The target was a bacterial protein containing a Rieske domain, a fold known for holding an iron-sulfur cluster. Its binding site combined a strand surface, including Arg, Val, Ile and Leu side chains, with neighboring loops bearing His, Cys, Pro and charged residues.

Target sequence: MKDGSRLNEVLLIRLESDALAPETRPYAPEGIVAYSAICTHEGCEVSAWRAEAKILECPCHASLFDPRDSARVVSGPARKRLSRLPLKIVDGALVAGGGFSGRVGFQPG

Starting antibody Fv: VH: EVQLVQSGAEVKKPGASVKVSCKASGYTKKDGQYHWVRQAPGQGLEWMGRITDADGETNYAQKFQGRVTMTRDTSISTAYMELSRLRSDDTAVYYCARNTIEYWGQGTLVTVSS VL: QSVLTQPPSVSEAPRQRVTISCSGSSSNIGRYVVHWYQQLPGKAPKLLIYYNNYRPAGVSDRFSGSKSGTSASLAISGLQSEDEADYYCAAWDDSTDGDVFGGGTKLTVL

This is the structural model for those sequences.
Amino acid sequence: MKDGSRLNEVLLIRLESDALAPETRPYAPEGIVAYSAICTHEGCEVSAWRAEAKILECPCHASLFDPRDSARVVSGPARKRLSRLPLKIVDGALVAGGGFSGRVGFQPG
Amino acid sequence: EVQLVQSGAEVKKPGASVKVSCKASGYTKKDGQYHWVRQAPGQGLEWMGRITDADGETNYAQKFQGRVTMTRDTSISTAYMELSRLRSDDTAVYYCARNTIEYWGQGTLVTVSS
Amino acid sequence: QSVLTQPPSVSEAPRQRVTISCSGSSSNIGRYVVHWYQQLPGKAPKLLIYYNNYRPAGVSDRFSGSKSGTSASLAISGLQSEDEADYYCAAWDDSTDGDVFGGGTKLTVL
């Protein structure tokens, strides 16, 4: 597992608000979503972006996550969505609205 | 942009082993996976397993557990699939594919006959 | 037996539309994206549709994909003789902990 600063790595993605799942919209002001960058399969960095399909890919084992639906797994081997960082706008600035929605990264056992 | 070139056709007797190679060229070998898929004559595609290029981790279809070994040599961008204890119903064209089964090799015919 | 079920064959006249079905379960299509492959006679398979309904560059917009529940469909409009091929669906499957293909569908354009 990486040190604590790497566990806080965040993916910020701007999407069309009307493409977001209803459960995702409250956490995504102006269509901007934030997710942990640490893959839930074995802790690799989710570093690949399929721009046309707007799908996140972990390149280590090809797990796929849909950022429009709270980073839901849409192809394995990962079994859990990426943790979501809720966002809000305070005084015109985009800020975190709380902590990650669950444990970050690989979850043994 | 990725090209996969496989080794040539093989004829084997029952009980032997075969090792098919798949050389990748054209691009990065940093990320991705090699998949092996076979197709018996007149039959459909059958996924055999995959190997992750970066760490060599494998995942085999249950049907081939104990008979298949997948390896790769990152220094020459080549993946290998070895199938042991061959029988006549292993006669098939064996394909390698890369990334999320996006780029395909030309196929390697393996014929198992006595 | 294939985890994903496709009709063994379909046929339709030139310039018409055909659909090819792919039936799965909650452990695959019901949860995960579907890909489609075209295999022309004597050739290696080629990616035709990915992530349910996206086309790679170079694939005609006559090809489209959809999914509903635990089933997926490939539609081909404006059928041409060069569309005669075998078509396979594929998805991740939790029960086998790996990728699975449908049994394949032979398309004939009559």

Residues are numbered sequentially along each chain, not by an antibody scheme. All structures were computed, and every statement about binding came from a predicted assessment of the interface, not a measurement.

In the starting model, VH faced the target loops around Glu42 and Pro59 to His61. VL covered the target's Arg50 to Ile55 and Arg72 to Arg79 stretches. Each mutant was built on and compared with the best design so far, called the parent.

## Mutant 1

With VH T52I + VL Y51L, the complex was predicted to form far less readily. In the parent, VH Thr52 in CDR-H2 lay against target Cys60 and hydrogen-bonded to its backbone, while VL Tyr51 in CDR-L2 rested on target Arg50, Ala53, Ile55 and Leu64. Isoleucine lacks the hydroxyl and leucine the broad ring, so either loss could have mattered. The mutant could not be placed reliably on the target.

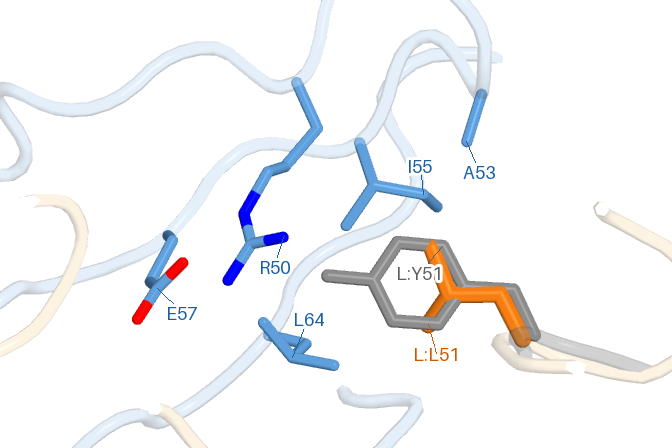
VL Y51L, overlaid on the parent's pose, is shown near target Arg50, Ala53, Ile55 and Leu64, with the old side chain gray, the new one orange and target residues blue. The close-ups each come from a single predicted structure, whose polar contacts are dashed; the description keeps to bonds found in a majority of the models.

## Mutant 2

The next model carried VL V33F + VL Y51W, which appeared to impair predicted binding severely. VL Val33 in CDR-L1 had nestled against target Val74, their backbones hydrogen-bonded. Phenylalanine there, or tryptophan in place of VL Tyr51, may have crowded a close fit, but no dependable pose emerged to show it.

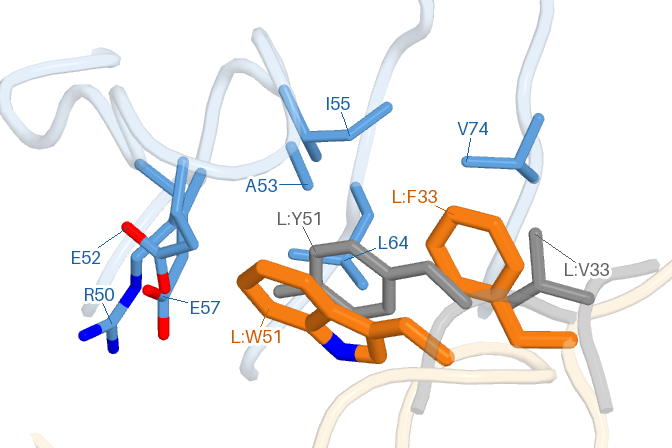
VL V33F and Y51W are shown with target Arg50, Ile55, Leu64 and Val74.

## Mutant 3

The VH D31L + VH E57Q variant seemed, in the prediction, to bind more strongly than the parent. VH Glu57 in CDR-H2 had hydrogen-bonded to target His61 but sat near the like-charged Glu42. Neutral Gln57 hydrogen-bonded to both, and VL Tyr51 gained a hydrogen bond to target Arg50.

In CDR-H1, VH Leu31 did not maintain the contact Asp31 had made with target Pro59. Relief of repulsion was thus a plausible explanation, though neither mutation was tested alone. Both were carried forward.

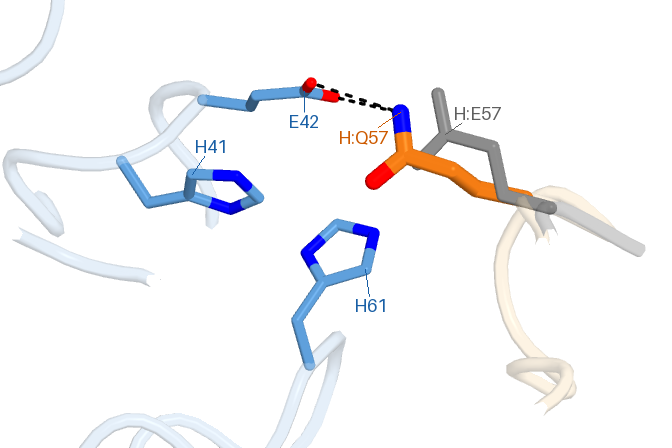
VH E57Q is shown with target His41, Glu42 and His61.

## Mutant 4

For VL Y51L + VL W92A, predicted binding was greatly diminished. The mutant gave up both the VL Tyr51 ring and the CDR-L3 indole of VL Trp92, which had covered target Gly76 and Pro77. Aromatic faces suit exposed backbone and proline rings, and the smaller replacements probably left too little surface in contact. The binding orientation became uncertain.

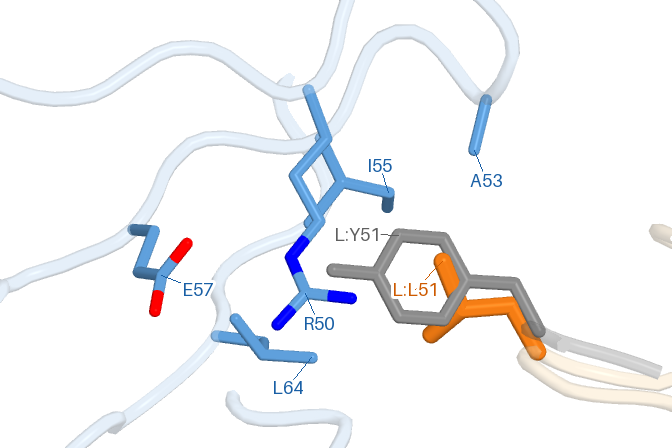
VL Y51L is shown with target Arg50, Ala53, Ile55 and Leu64.

## Mutant 5

With VH Q33V + VH Q57K, the complex was expected to form about as readily as before. In CDR-H1, VH Val33 kept the contact with target His61 but lacked Gln33's hydrogen bond to the target Pro59 backbone. VH Lys57 traded glutamine's hydrogen bonds and His61 contact for a salt bridge to target Glu42. A new ion pair therefore brought no net gain, and the parent was kept.

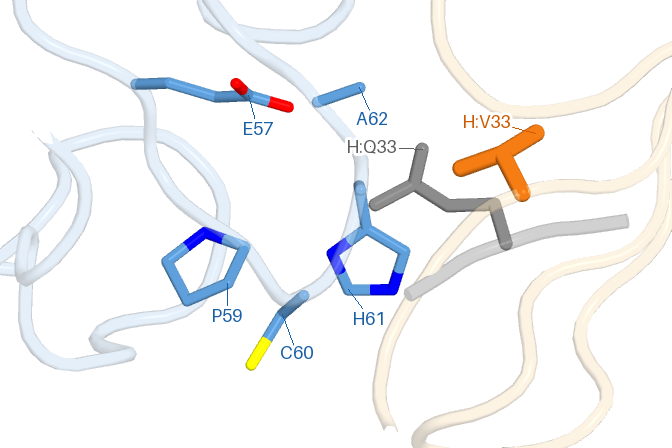
VH Q33V is shown with target Pro59, Cys60, His61 and Ala62.

## Mutant 6

Modeled here was VH T52Y + VH D55H, which appeared to impair binding. VH Thr52 had touched target Cys60 and His61, whereas Tyr52 reached only His61. VH His55 removed a negative charge near target Glu42 but found no lasting partner, and VH Gln33 lost its backbone hydrogen bond. Any electrostatic relief was apparently outweighed, even with VH Leu31 now meeting target Cys60.

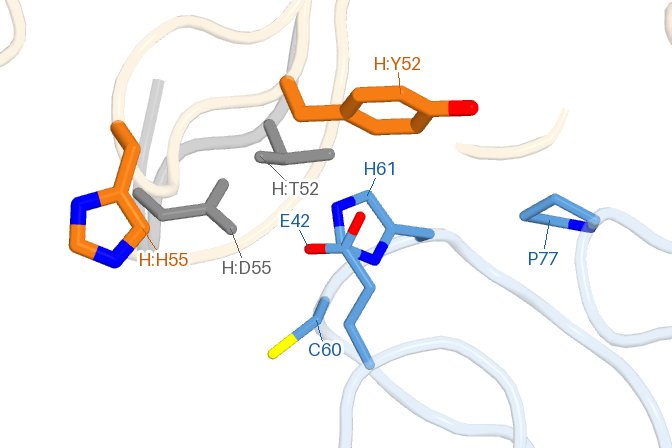
VH T52Y and D55H are shown with target Glu42, Cys60 and His61.

## Mutant 7

The VL Y32V + VL D94S variant was predicted to bind far less strongly than the parent. VL Tyr32 in CDR-L1 had lain along target Val73, Val74 and Ser75, and VL Asp94 in CDR-L3 had formed a salt bridge with target Arg79. Shrinking one and neutralizing the other may have loosened neighboring supports together, although the modeled pose was too uncertain to confirm this.

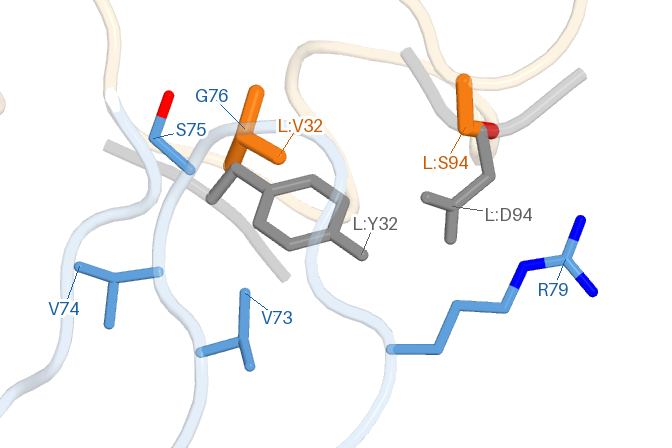
VL Y32V and D94S are shown with target Val73 to Gly76 and Arg79.

## Mutant 8

For VH D55N + VL Y32V, computed binding was diminished. VL Val32 still met target Val74 and Ser75 but no longer reached Val73. VH Asn55 shed the charge near target Glu42 without gaining a stable contact. VL Arg31 found the target Gly76 backbone but also approached the like-charged Arg79. The loss was milder than in mutant 7, suggesting that Y32V did not explain that result alone.

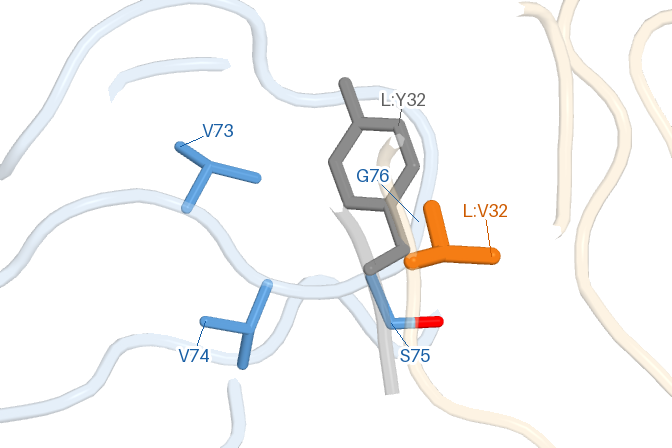
VL Y32V is shown with target Val73 to Gly76.

## Mutant 9

With VH R50Y + VL Y54W, the complex was predicted to form much less readily. VH Arg50 in CDR-H2 had only grazed target His61 and Pro77, while VL Tyr54 in CDR-L2 lay over target Glu52 and Ala53. No trustworthy pose was obtained, and these modest contacts did not explain so large a loss.

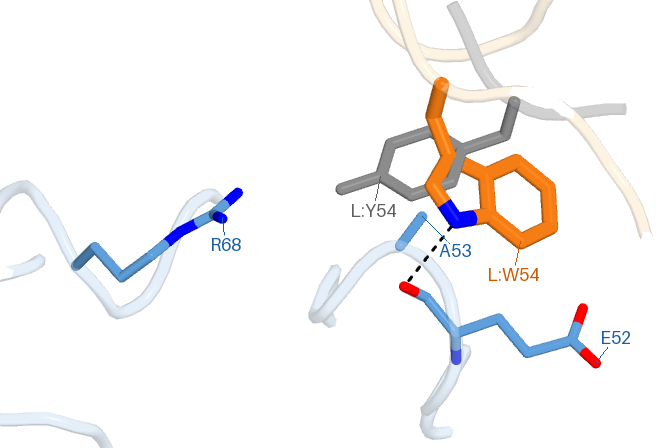
VL Y54W is shown with target Glu52, Ala53 and Arg68.

## Mutant 10

This model carried VH T52V + VL R31I, which appeared to impair predicted binding sharply and left the pose unresolved. Valine matches threonine in shape but puts a methyl in place of the hydroxyl beside target Cys60 and His61. VL Arg31 in CDR-L1 had bonded to target Arg72 through its backbone, which isoleucine could also do, so the cause remained unclear.

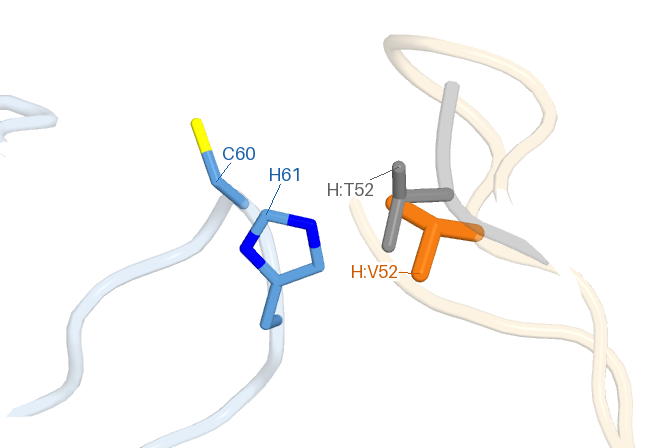
VH T52V is shown with target Cys60 and His61.

## Mutant 11

The VH T52L + VL Y54V variant seemed to bind far less strongly in the model, with no well-defined placement. VL Val54 gave up the ring over target Glu52 and Ala53, and VH Leu52 added bulk beside target Cys60 and His61. Isoleucine, valine and leucine at VH 52 had now all accompanied large losses. Size alone was an unlikely reason, since the tyrosine mutant had lost less.

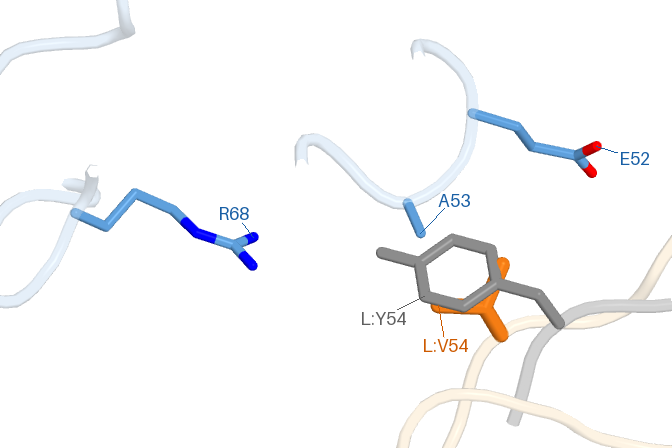
VL Y54V is shown with target Glu52, Ala53 and Arg68.

## Mutant 12

For VH A54G + VL D97E, predicted binding was diminished. VH Gly54 lost alanine's light touch on target Cys60. In CDR-L3, VL Asp97 had formed a salt bridge with target Arg79, which the longer Glu97 only brushed. Keeping the charge had not kept the ion pair in this mutant, though glycine's flexibility may also have contributed.

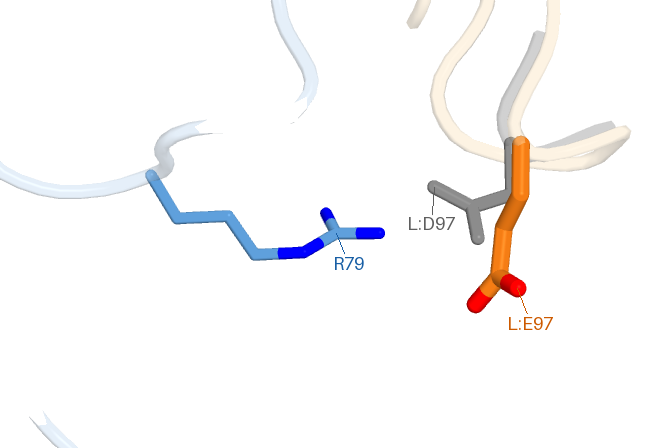
VL D97E is shown with target Arg79.

## Mutant 13

With VH Q33V alone, the complex was expected to form more readily. VH Val33 surrendered the hydrogen bond to the target Pro59 backbone and only skimmed target His61 and Ala62. Around it, VH Arg50 gained a hydrogen bond to the His61 backbone, VH Asp55 settled against His61 and VH Ala54 against Cys60, while VH Thr52 left Cys60 and VH Gln57 lost its bond to His61.

The smaller side chain probably let its neighbors reseat on this loop. The result also suggested that Q57K had offset the benefit in mutant 5. Q33V joined the parent.

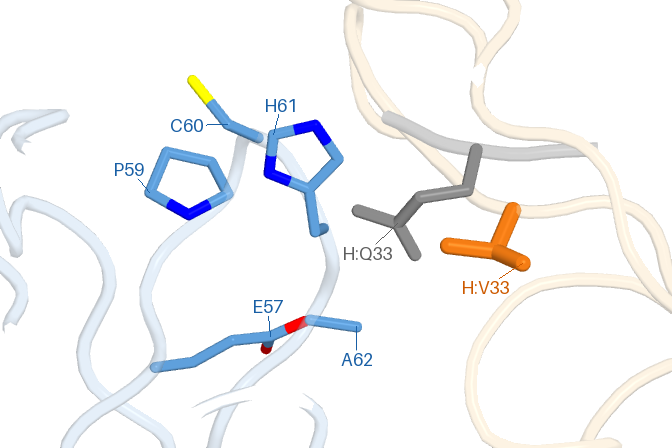
VH Q33V is shown with target Pro59, Cys60, His61 and Ala62.

## Mutant 14

Modeled next was VH T52A + VL Y32R, which appeared to enhance binding. VL Arg32 kept tyrosine's contacts with target Val74 and Ser75 and hydrogen-bonded to the backbone of Ser75, Gly76 and Ala78, despite the nearby positive charge of Arg79. Arginine's long reach and guanidinium group suit exposed carbonyls. VL Trp92 also gained a bond to the target Gly76 backbone.

VH Ala52 made only faint contact with target Cys60 and His61, where threonine had pressed on His61. The credit could not be divided, and both mutations were carried forward.

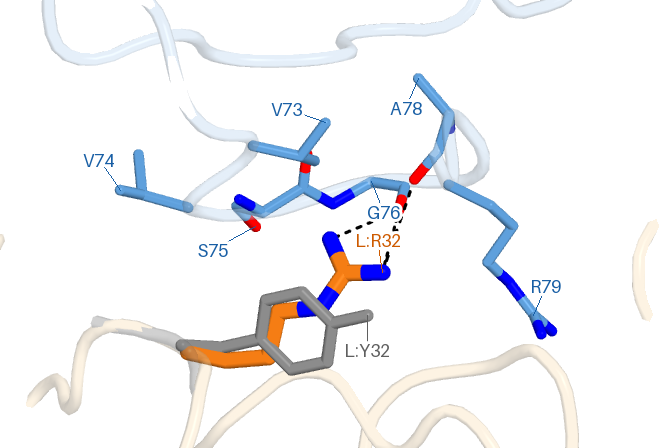
VL Y32R is shown with target Val73 to Gly76, Ala78 and Arg79.

## Mutant 15

The VH Q57E + VL D94S variant was predicted to bind about as strongly as the parent, which was retained. VH Glu57 again faced the like-charged target Glu42 but found a hydrogen bond to His41. VL Ser94 lost hold of target Arg79, and VL Arg32 shifted its backbone bonding from target Ser75 and Gly76 toward Val73. Neither a neutral VH 57 nor the VL Asp94 salt bridge seemed indispensable in this background.

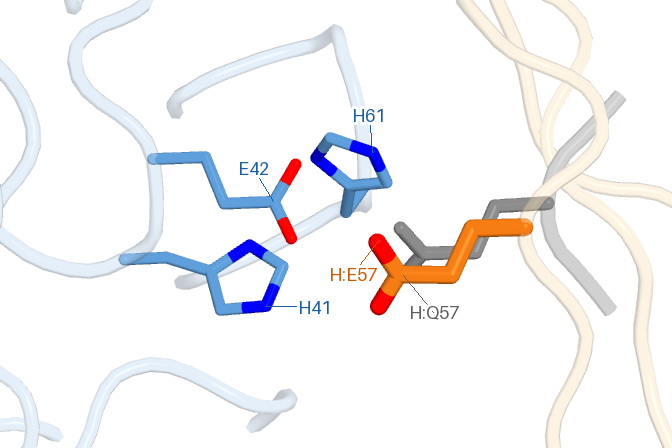
VH Q57E is shown with target His41, Glu42 and His61.

## Mutant 16

For VL Y50W + VL Y54G, computed binding was roughly preserved. The framework residue VL Tyr50 had hydrogen-bonded to target Glu52. Trp50 instead covered Glu52 and Ala53, the patch vacated by VL Gly54, so one ring apparently stood in for another. The VL Ala57 backbone bonded to target Glu52, and VH Thr100 to target Arg50. The parent was unchanged.

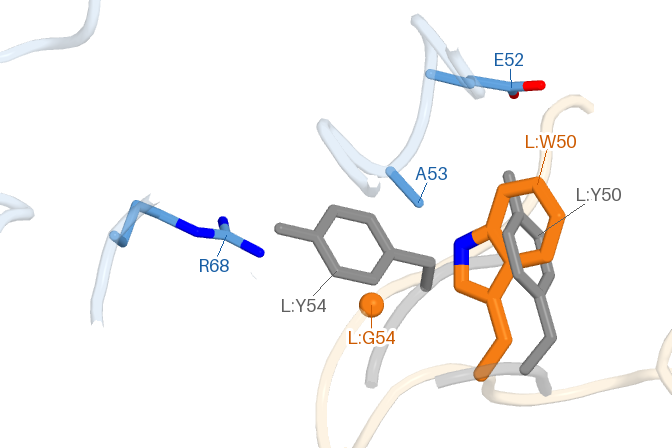
VL Y50W and Y54G are shown with target Glu52, Ala53 and Arg68.

## Mutant 17

With VL R32I + VL D97E, the complex was predicted to form about as readily, and the parent stayed. VL Ile32 kept the packing on target Val74 and Ser75, losing both arginine's hydrogen bonds and its repulsion with Arg79, changes that may have canceled. VL Glu97 held the salt bridge to target Arg79 this time, so the effect of D97E seemed to depend on its surroundings.

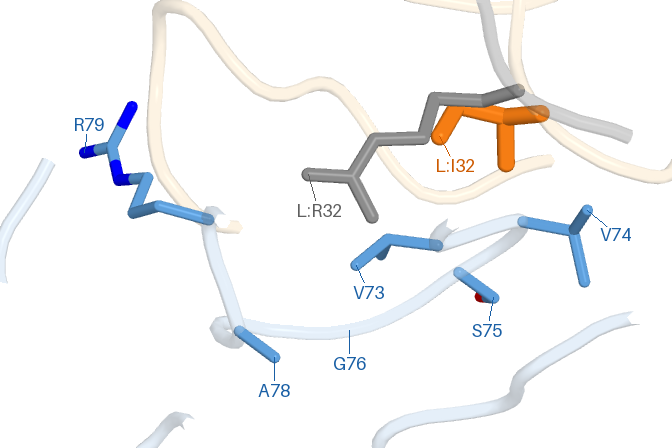
VL R32I is shown with target Val73 to Gly76, Ala78 and Arg79.

## The resulting design

The best design was mutant 14, carrying VH D31L + VH Q33V + VH T52A + VH E57Q + VL Y32R. It was predicted to bind far better than the starting Fv, although its modeled interface was only moderately certain.

Final sequence: VH: EVQLVQSGAEVKKPGASVKVSCKASGYTKKLGVYHWVRQAPGQGLEWMGRIADADGQTNYAQKFQGRVTMTRDTSISTAYMELSRLRSDDTAVYYCARNTIEYWGQGTLVTVSS VL: QSVLTQPPSVSEAPRQRVTISCSGSSSNIGRRVVHWYQQLPGKAPKLLIYYNNYRPAGVSDRFSGSKSGTSASLAISGLQSEDEADYYCAAWDDSTDGDVFGGGTKLTVL

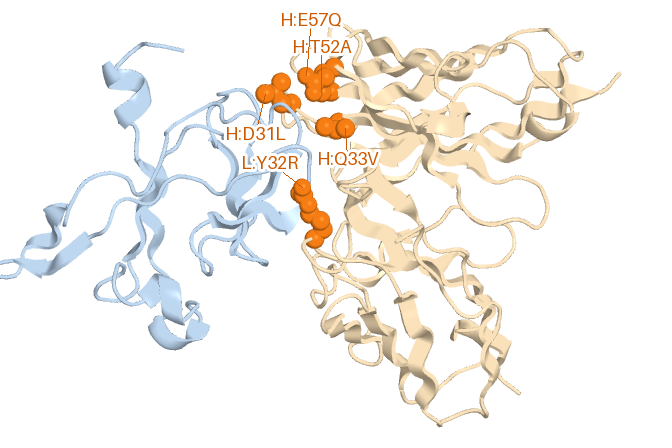
The final complex is shown with the target pale blue, the binder pale orange and the side chains that differ from the start as orange spheres.

The predictions favored keeping VL Tyr51 on the target patch around Arg50, Ile55 and Leu64, VL Val33 against target Val74, and VL Trp92 over target Gly76 and Pro77. Every mutant altering these fared far worse, though always as a double mutation. Target Glu52 and Ala53 accepted aromatic cover from either VL 54 or VL 50. VL 32 needed to pack along target Val74 and Ser75, with arginine or isoleucine appearing in the stronger predicted binders. Acidic partners suited both target arginines in salt bridges: VL Asp97 and the more dispensable VL Asp94 at Arg79, and VH Glu102 at Arg50.

At the target's Pro59 to His61 loop, the models favored compact side chains: valine at VH 33, the only mutation shown to help alone, and alanine at VH 52 and 54. Glutamine at VH 57 suited target Glu42, but charge matching was no sure guide, since lysine brought no gain and both mutants replacing VH Asp55 lost ground. The predictions argued against larger or branched hydrophobic residues at VH 52 and against removing a VL aromatic ring with nothing to take its place.